# Antibody recognition of a DUF433 domain-containing protein

The target is a DUF433 domain-containing protein from unclassified Bacteroidota.

Target sequence: MEILEQNVPLRTDDRGVVRVGNTRVLFELVVRSYLQGHTPEEIVRQYSTLELADVYGALAYFLQHRDQVEEYLEQREEQAAEVRRKLDEAGAAVEVEISLGPHS

Starting antibody Fv, numbered sequentially along each chain: VH: EVQLVQSGAEVKKPGSSVKVSCKASGYKSKNGLDHWVRQAPGQGLEWIGEINLLIVLINYNQKFKDRATLTVDKSTSTAYMELSSLRSEDTAVYYCARGDAPDEDEPLFKIWGQGTLVTVSS VL: DIQMTQSPSSVSASVGDRVTITCKASQGDEQELAWYQQKPGKSPKLLIYAAPSLQSGVPSRFSDSGSGTDFTLTISSLQPEDFATYFCQQKDLSLRTFGGGTKVEIK

Co-folded model of the target and the binder:
């Protein structure tokens, strides 16, 4: 039996966001679901565009490169928190303007 | 200010290898994608491949997969492209390119290196 | 692989002319194209990333349009500094394919 080389089923988009296989599913969602105790089979049911082989391949990459992937997950969390903060500021700014509205 | 500074021009013989460096300065993000593109004299742009700077994921154009090697040295913020088994048709200007800072929702190839001329001749 | 077919390969035009460059993708999904300008001896420069948004500092005479697989870049009134080669590029693809380029010559 010849053992063939296989590609890692992860792709980086134009904004540095890693996605699984030929889908738009975020790598961090697959890893976080796994860390919560879900099997690859359960993950495919949750994200139905995924292929099971791609989920196993993505998780294998995580297990072999844990430090790098955990740093990536941390950066993704920081990016999500910044977006939430900006939305909160926009909401607060709108509310202040309504309260102070022009009266003359 | 974000800059990509590439290594200098090289003259190579057929059958040899070349390794082009691309050093980022002023860039604050550890995450992102470094692309490599070449342009033969009088020709268009040809994408060679990309490397994720943080998790070291590499995707190659299939045309180059057997001869190109992309690497990154995180400690020096330097990406490398090595092309082996050089032929005369590999004579080109080689560029690295990156997207903007992560705090902008910006595209792949906004920031370009100055280009590295690689000449392959006997 | 997705191929980007760009036409014409060259155009010769006068200052003030309207120039239109087309780019066709081999596969039809909702897509956005990037457009680049490259002057002789220089690195490419991004003009349009997510149509119709111009990059900062890009003159308003540059615009793009299109849908599906067919896209155009228009220079509404050609200026002497617009002599360059223009490239399209498919965004959101795993392979970052460029069009073959259009050389705009000003006479």
């Amino acid at each position: 039996m010849e053992i063939l080389e296989q590609n890692v089923p992860l792709r980086t988009d134009d904004r540095g966001v890693v996605r699984v296989g030929n889908t738009r599913v975020l790598f961090e969602l697959v890893v976080r679901s796994y860390l919560q105790g879900h099997t690859p089979e359960e993950i495919v049911r949750q994200y139905s565009t995924l292929e099971l082989a791609d989920v196993y391949g993505a998780l294998a990459y995580f297990l072999q490169h844990r430090d790098q992937v955990e740093e990536y997950l941390e950066q993704r969390e920081e990016q999500a928190a910044e977006v939430r903060r900006k939305l909160d500021e926009a909401g607060a700014a709108v509310e202040v303007e309504i309260s102070l509205g022009p009266h003359s | 200010e974000v800059q990509l500074v590439q290594s200098g021009a090289e003259v190579k013989k057929p059958g040899s290898s070349v390794k082009v460096s691309c050093k980022a300065s002023g860039y604050k993000s550890k995450n992102g994608l470094d692309h490599w593109v070449r342009q033969a004299p009088g020709q268009g742009l040809e994408w060679i491949g990309e490397i994720n700077l943080l998790i070291v994921l590499i995707n190659y154009n299939q045309k180059f997969k057997d001869r190109a090697t992309l690497t990154v040295d995180k400690s020096t913020s330097t990406a490398y492209m090595e092309l082996s088994s050089l032929r005369s048709e590999d004579t080109a200007v080689y560029y690295c390119a990156r997207g903007d800072a992560p705090d902008e929702d910006e595209p792949l190839f906004k920031i370009w290196g100055q280009g590295t001329l690689v000449t392959v001749s006997s | 692989d997705i191929q980007m077919t760009q036409s014409p390969s060259s155009v010769s035009a006068s200052v003030g002319d309207r120039v239109t460059i087309t780019c066709k993708a081999s596969q039809g999904d909702e897509q956005e194209l990037a457009w680049y300008q490259q002057k002789p001896g220089k690195s490419p420069k991004l003009l349009i990333y997510a149509a119709p948004s111009l990059q900062s500092g890009v003159p308003s005479r540059f615009s793009d349009s299109g849908s599906g697989t067919d896209f155009t870049l228009t220079i509404s009134s050609l200026q002497p500094e617009d002599f360059a080669t223009y490239f399209c590029q498919q965004k959101d693809l795993s392979l970052r394919t460029f069009g073959g380029g259009t050389k705009v010559e000003i006479k």

All structures and outcomes here are a model's predictions, untested by experiment.

## Mutant 1

Heavy Leu54Ser + Asp105Trp + Leu108Tyr accompany light Asp92Arg. Heavy Leu54 rests against target Glu71 and Tyr72, heavy Asp105 pairs with target Arg15, and heavy Leu108 meets target Asp14; light Asp92 has no regular partner.

Predicted binding is much weaker, so the starting design remains the current lead. The model cannot place the mutant reliably; lost packing and a lost charge pair may both contribute.

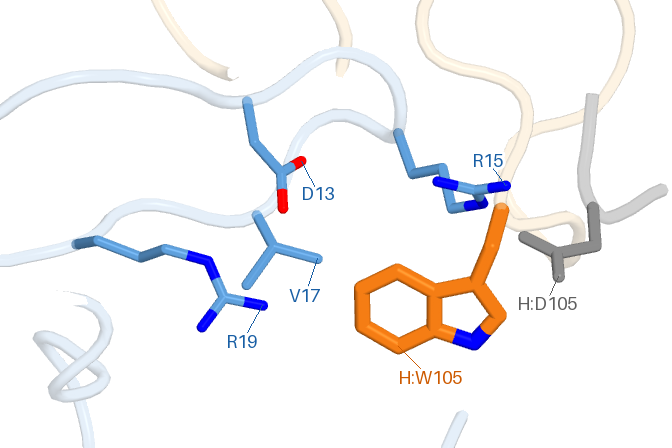
Heavy Asp105Trp overlaid on the earlier pose, with the old side chain gray, the new orange, and target Asp13, Arg15 and Arg19 blue. Only one of the repeated predictions is pictured each time, with dashes for its possible hydrogen bonds; the description keeps to bonds found in a majority of the models.

## Mutant 2

Heavy Glu50Asp + light Asp92Leu shortens an acid that grazes target Thr12 and replaces another without steady contacts.

Predicted affinity falls, and the lead stands. No dependable binding geometry emerges to explain why.

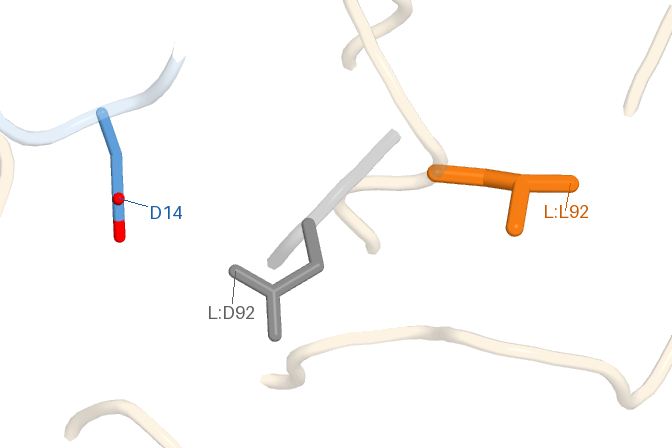
Light Asp92Leu overlaid on the earlier pose, near target Asp14.

## Mutant 3

Heavy Asn31His + Leu108Asn join light Tyr49Lys + Asp92His. Heavy Asn31 hydrogen-bonds to the backbone of target Gly16, while heavy Leu108 and light Tyr49 both engage target Asp14.

The result is a large predicted loss, and the mutant is dropped. Its placement is uncertain, though disturbing the surroundings of target Asp14 is a plausible cost.

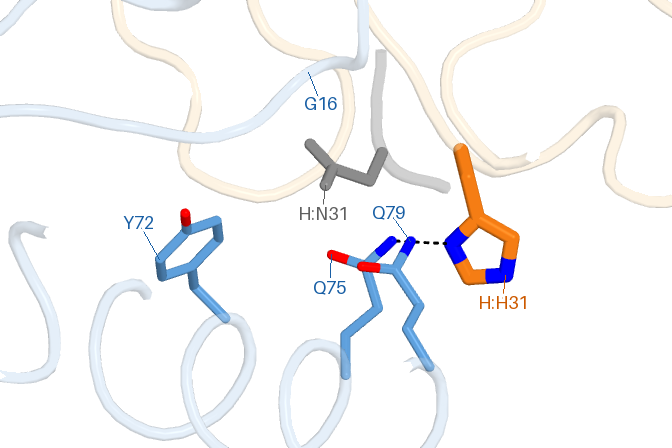
Heavy Asn31His with target Gly16, Tyr72, Gln75 and Gln79.

## Mutant 4

The substitutions are heavy Lys30Ser + Leu33Ile + Leu54Thr + Leu108Tyr. The lysine forms a salt bridge with target Glu71; the leucines cover target Thr12, Glu71, Tyr72 and Asp14.

By the model, this mutant is far less likely to bind, and the lead holds. Without a settled complex, no single substitution can be blamed.

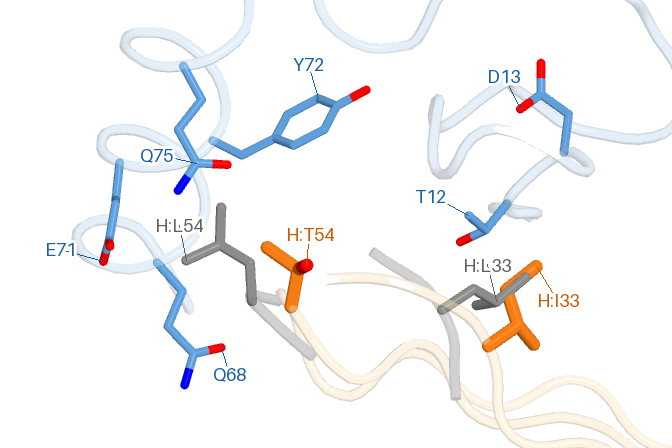
Heavy Leu54Thr + Leu33Ile with target Thr12, Glu71 and Tyr72.

## Mutant 5

Heavy Asn52Tyr + Leu54Ile + Asp105Glu + Leu108Lys alters the residues contacting, respectively, target Thr12, Glu71 and Tyr72, Arg15, and Asp14.

The set is expected to reduce affinity sharply and is discarded. No clear pose results; tyrosine may be too bulky where heavy Asn52 makes a hydrogen bond.

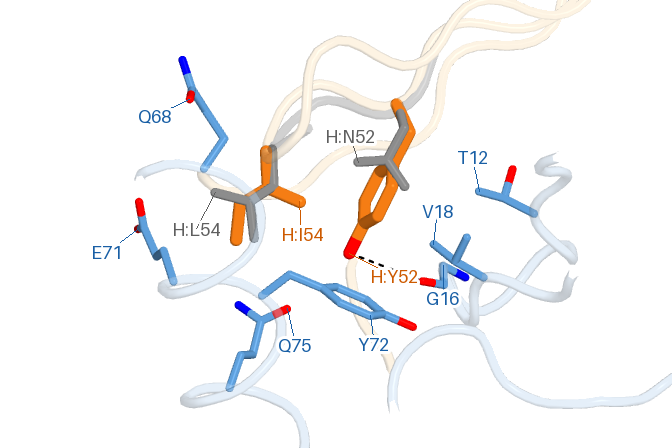
Heavy Asn52Tyr + Leu54Ile with target Thr12, Val18, Glu71 and Tyr72.

## Mutant 6

Heavy Glu104Pro + Glu106Gly + Pro107Ser + Leu108Pro rewrites part of CDR-H3. Of these residues, only Leu108 sits firmly on the target, at Asp14.

Predicted affinity rises, making this the current lead. Heavy Pro108 keeps that contact, and the backbones of heavy Pro104 and Asp105 hydrogen-bond to target Arg15, replacing the salt bridge. Light Arg96 trades its bond to target Thr12 for a salt bridge with target Asp14. The reshaped loop may present its backbone better, with less negative charge near an acidic patch.

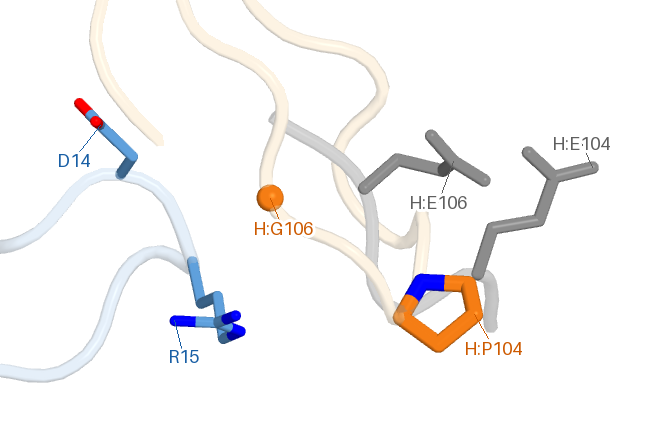
Heavy Glu104Pro + Glu106Gly with target Asp14 and Arg15.

## Mutant 7

Next comes heavy Lys30Ile + Ile55Leu. The lysine now lacks a steady partner; the isoleucine nestles against target Val18, Gln68 and Tyr72, its backbone bonded to target Tyr61.

Predicted binding is far weaker, leaving the lead unchanged. The complex is poorly defined, so contacts offer no explanation.

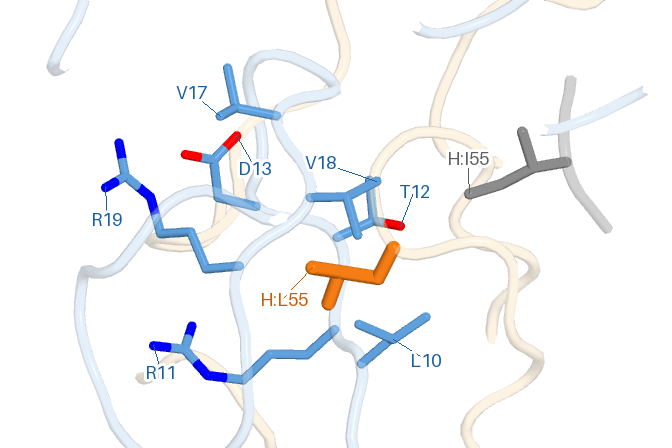
Heavy Ile55Leu overlaid on the earlier pose, near target Leu10, Thr12 and Val18.

## Mutant 8

Heavy Asn31Gly + Gly106Tyr combine with light Tyr49Asn + Leu93Phe. Heavy Asn31 contacts target Gly16 and Tyr72, light Leu93 meets target Arg11 and Asn22, and the others skim target Asp14.

A large predicted loss rules the set out. No reliable structure emerges, but the CDR-H3 turn may need glycine's flexibility.

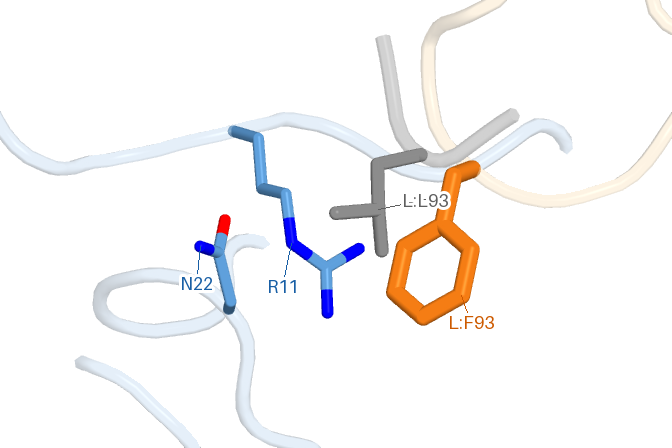
Light Leu93Phe overlaid on the earlier pose, near target Arg11 and Asn22.

## Mutant 9

Heavy Leu54Ser + Ile55Trp come with light Glu32His + Lys91Thr. Both heavy residues lean on target Tyr72. Light Glu32 lies near the like-charged target Asp14, which pairs with light Lys91.

Predicted affinity falls steeply, and the lead stays. The pose is unresolved; tryptophan may crowd the hydrophobic patch, and threonine cannot keep the salt bridge.

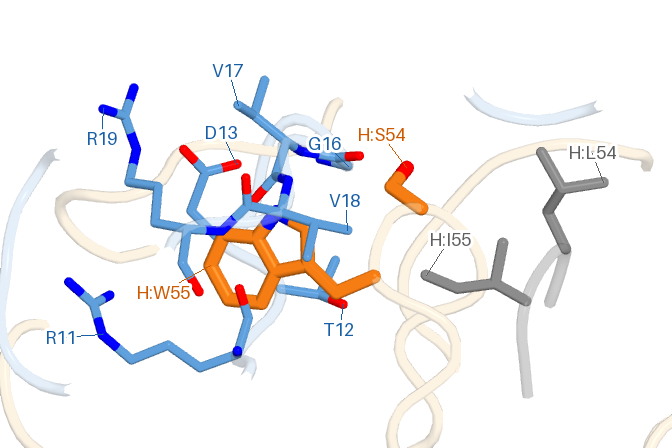
Heavy Ile55Trp + Leu54Ser overlaid on the earlier pose, near target Thr12, Gly16 and Val18.

## Mutant 10

Heavy Leu33Val + Asn52Gln + Ile55Leu accompany light Leu93Asp. Heavy Leu33 and Asn52 contact target Thr12, heavy Ile55 occupies the patch around target Val18, and light Leu93 touches target Arg11 and Asn22.

The model finds this mutant more likely to bind, and it becomes the current lead. Heavy Leu55 additionally reaches target Phe27 and Val69. Heavy Gln52 lies against target Thr12 and Val18 and bonds to the backbone of target Gly16. Heavy Val33 and light Asp93 contact little. Fuller CDR-H2 packing probably helps; given mutant 7, any benefit of Ile55Leu depends on its companions.

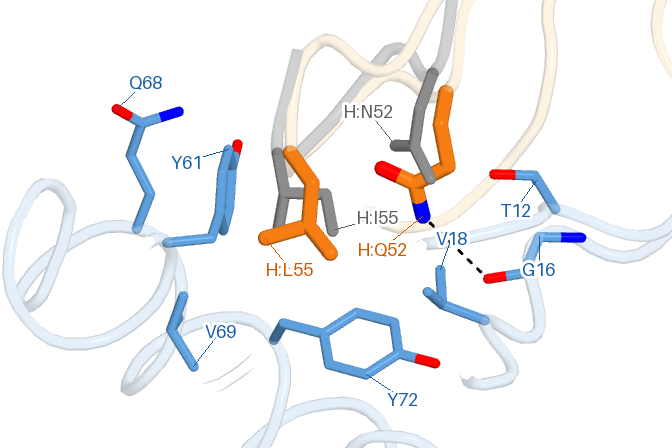
Heavy Ile55Leu + Asn52Gln with target Gly16, Val18, Tyr61, Val69 and Tyr72.

## Mutant 11

Heavy Gly32Leu + Ala101Phe + Pro108Tyr join light Lys91Leu. Heavy Gly32 and Ala101 make little or no contact, while heavy Pro108 rests on target Asp14, the salt-bridge partner of light Lys91.

Predicted binding is weaker, so the lead is retained. Heavy Tyr108 bonds to the backbone of target Asp13 and Asp14, and heavy Phe101 reaches target Gln79, but the salt bridge disappears. That loss, or strain from replacing glycine and proline, may outweigh the added contacts.

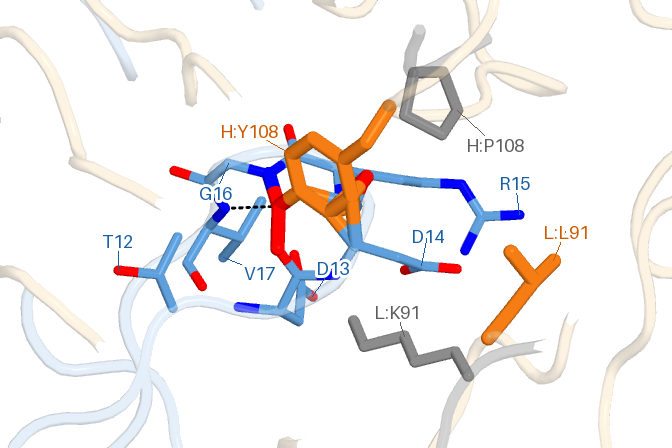
Heavy Pro108Tyr + light Lys91Leu with target Asp13, Asp14 and Arg15.

## Mutant 12

Heavy Ser29Thr + Leu57Val + Pro102Gly come with light Tyr49Phe. Heavy Ser29 bonds to target Gln75, and heavy Leu57 covers target Leu10, Val18 and Tyr61. Heavy Pro102 is unengaged; light Tyr49 brushes target Asp14 and Arg15.

These changes are expected to reduce affinity greatly and are not kept. Heavy Thr29 loses the hydrogen bond, and heavy Val57 leaves target Val18 and Tyr61 for Arg11 and Thr12. Valine may be too short for the patch; a restored salt bridge between heavy Asp105 and target Arg15 does not compensate.

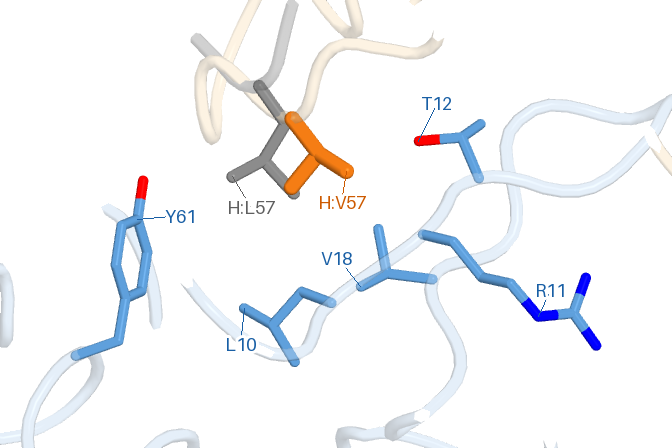
Heavy Leu57Val with target Leu10, Thr12, Val18 and Tyr61.

## Mutant 13

Heavy Leu54Thr + Ala101Phe replaces a leucine lying along target Glu71, Tyr72 and Gln75, and an alanine with no steady contact.

A predicted gain makes this the current lead. Heavy Thr54 preserves the packing and hydrogen-bonds to target Gln75, which heavy Ser29 releases. Heavy Phe101 settles on target Asp14 and Arg15. Threonine seems suited to this partly polar helix face, while phenylalanine may fill empty space. Each appeared in an earlier losing mutant, and neither is tested alone.

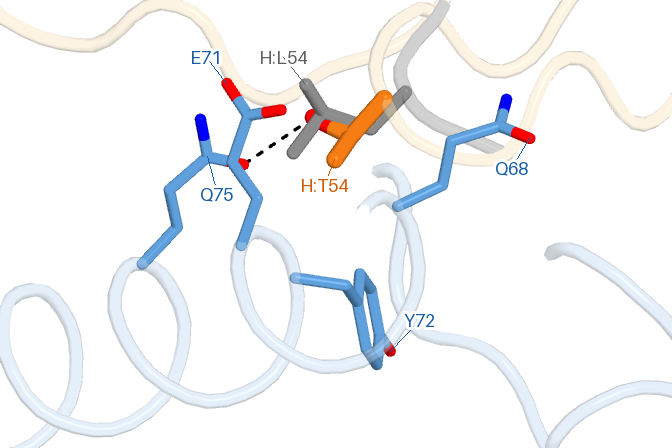
Heavy Leu54Thr with target Glu71, Tyr72 and Gln75.

## Mutant 14

Heavy Lys30Ile + Asn31Asp + Lys110Ile accompany light Asp92Tyr. Only heavy Asn31 is firmly engaged, touching target Gln75 and bonding to target Gln79.

Predicted affinity falls sharply, and the lead holds. No trustworthy pose results, but removing heavy-chain lysines and adding an acid may disfavor approach to the target's acidic helix.

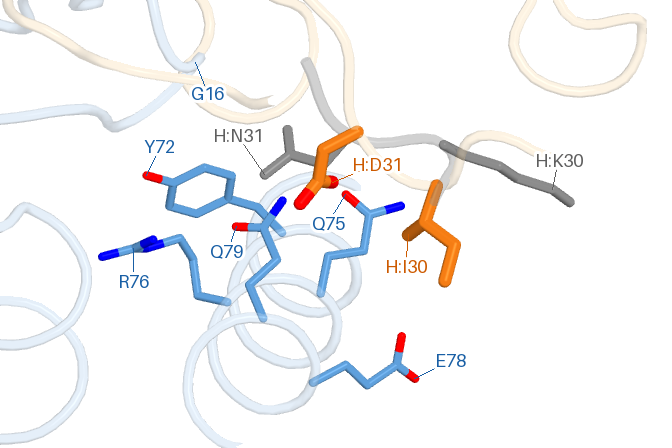
Heavy Asn31Asp + Lys30Ile overlaid on the earlier pose, near target Gln75, Glu78 and Gln79.

## Mutant 15

Heavy Asn31Ser + Glu50Leu changes the same asparagine and the acid that grazes target Thr12.

Predicted binding is stronger, and both substitutions are kept. Heavy Ser31 hydrogen-bonds to target Gln75, and heavy Leu50 meets target Asp14. Target Glu78 gains a hydrogen bond from heavy Tyr27, a salt bridge from heavy Lys28 and packing from heavy Pro102. The smaller serine may let CDR-H1 approach the helix, while leucine may relieve repulsion near target Asp14.

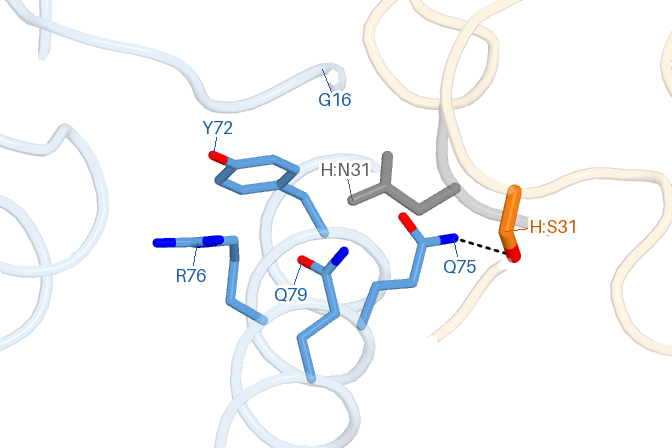
Heavy Asn31Ser with target Tyr72, Gln75 and Gln79.

## What the target wants from a binder

Mutant 15 is the best design overall, with far stronger predicted binding than the start. It carries the substitutions of mutants 6, 10, 13 and 15.

Final sequence: VH: EVQLVQSGAEVKKPGSSVKVSCKASGYKSKSGVDHWVRQAPGQGLEWIGLIQLTLVLINYNQKFKDRATLTVDKSTSTAYMELSSLRSEDTAVYYCARGDFPDPDGSPFKIWGQGTLVTVSS VL: DIQMTQSPSSVSASVGDRVTITCKASQGDEQELAWYQQKPGKSPKLLIYAAPSLQSGVPSRFSDSGSGTDFTLTISSLQPEDFATYFCQQKDDSLRTFGGGTKVEIK

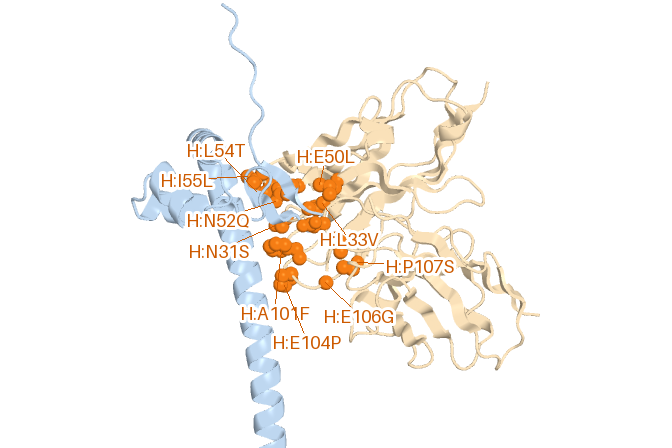
The final complex, with the target pale blue, the binder pale orange and side chains that differ from the start as orange spheres.

The predictions favor leucines at heavy 55 and 57 on the hydrophobic patch around target Val18, beside heavy Gln52 bonding to the target backbone. Along the target helix, they favor small hydroxyl side chains at heavy 31 and 54 for Gln75, packing by heavy Phe101 and Pro102, and complementary charges: heavy Lys28 for target Glu78, heavy Asp103 for target Lys86. Target Asp14 takes nonpolar cover from heavy Leu50 and Pro108 and a positive partner in light Arg96, while target Arg15 bonds to a CDR-H3 backbone rich in proline.

The predictions disfavor combinations that put serine at heavy 54, tryptophan at heavy 55 or valine at heavy 57, or that replace heavy Lys30 or light Tyr49, Lys91 or Asp92. Because every substitution is tested alongside others, these preferences remain inferences.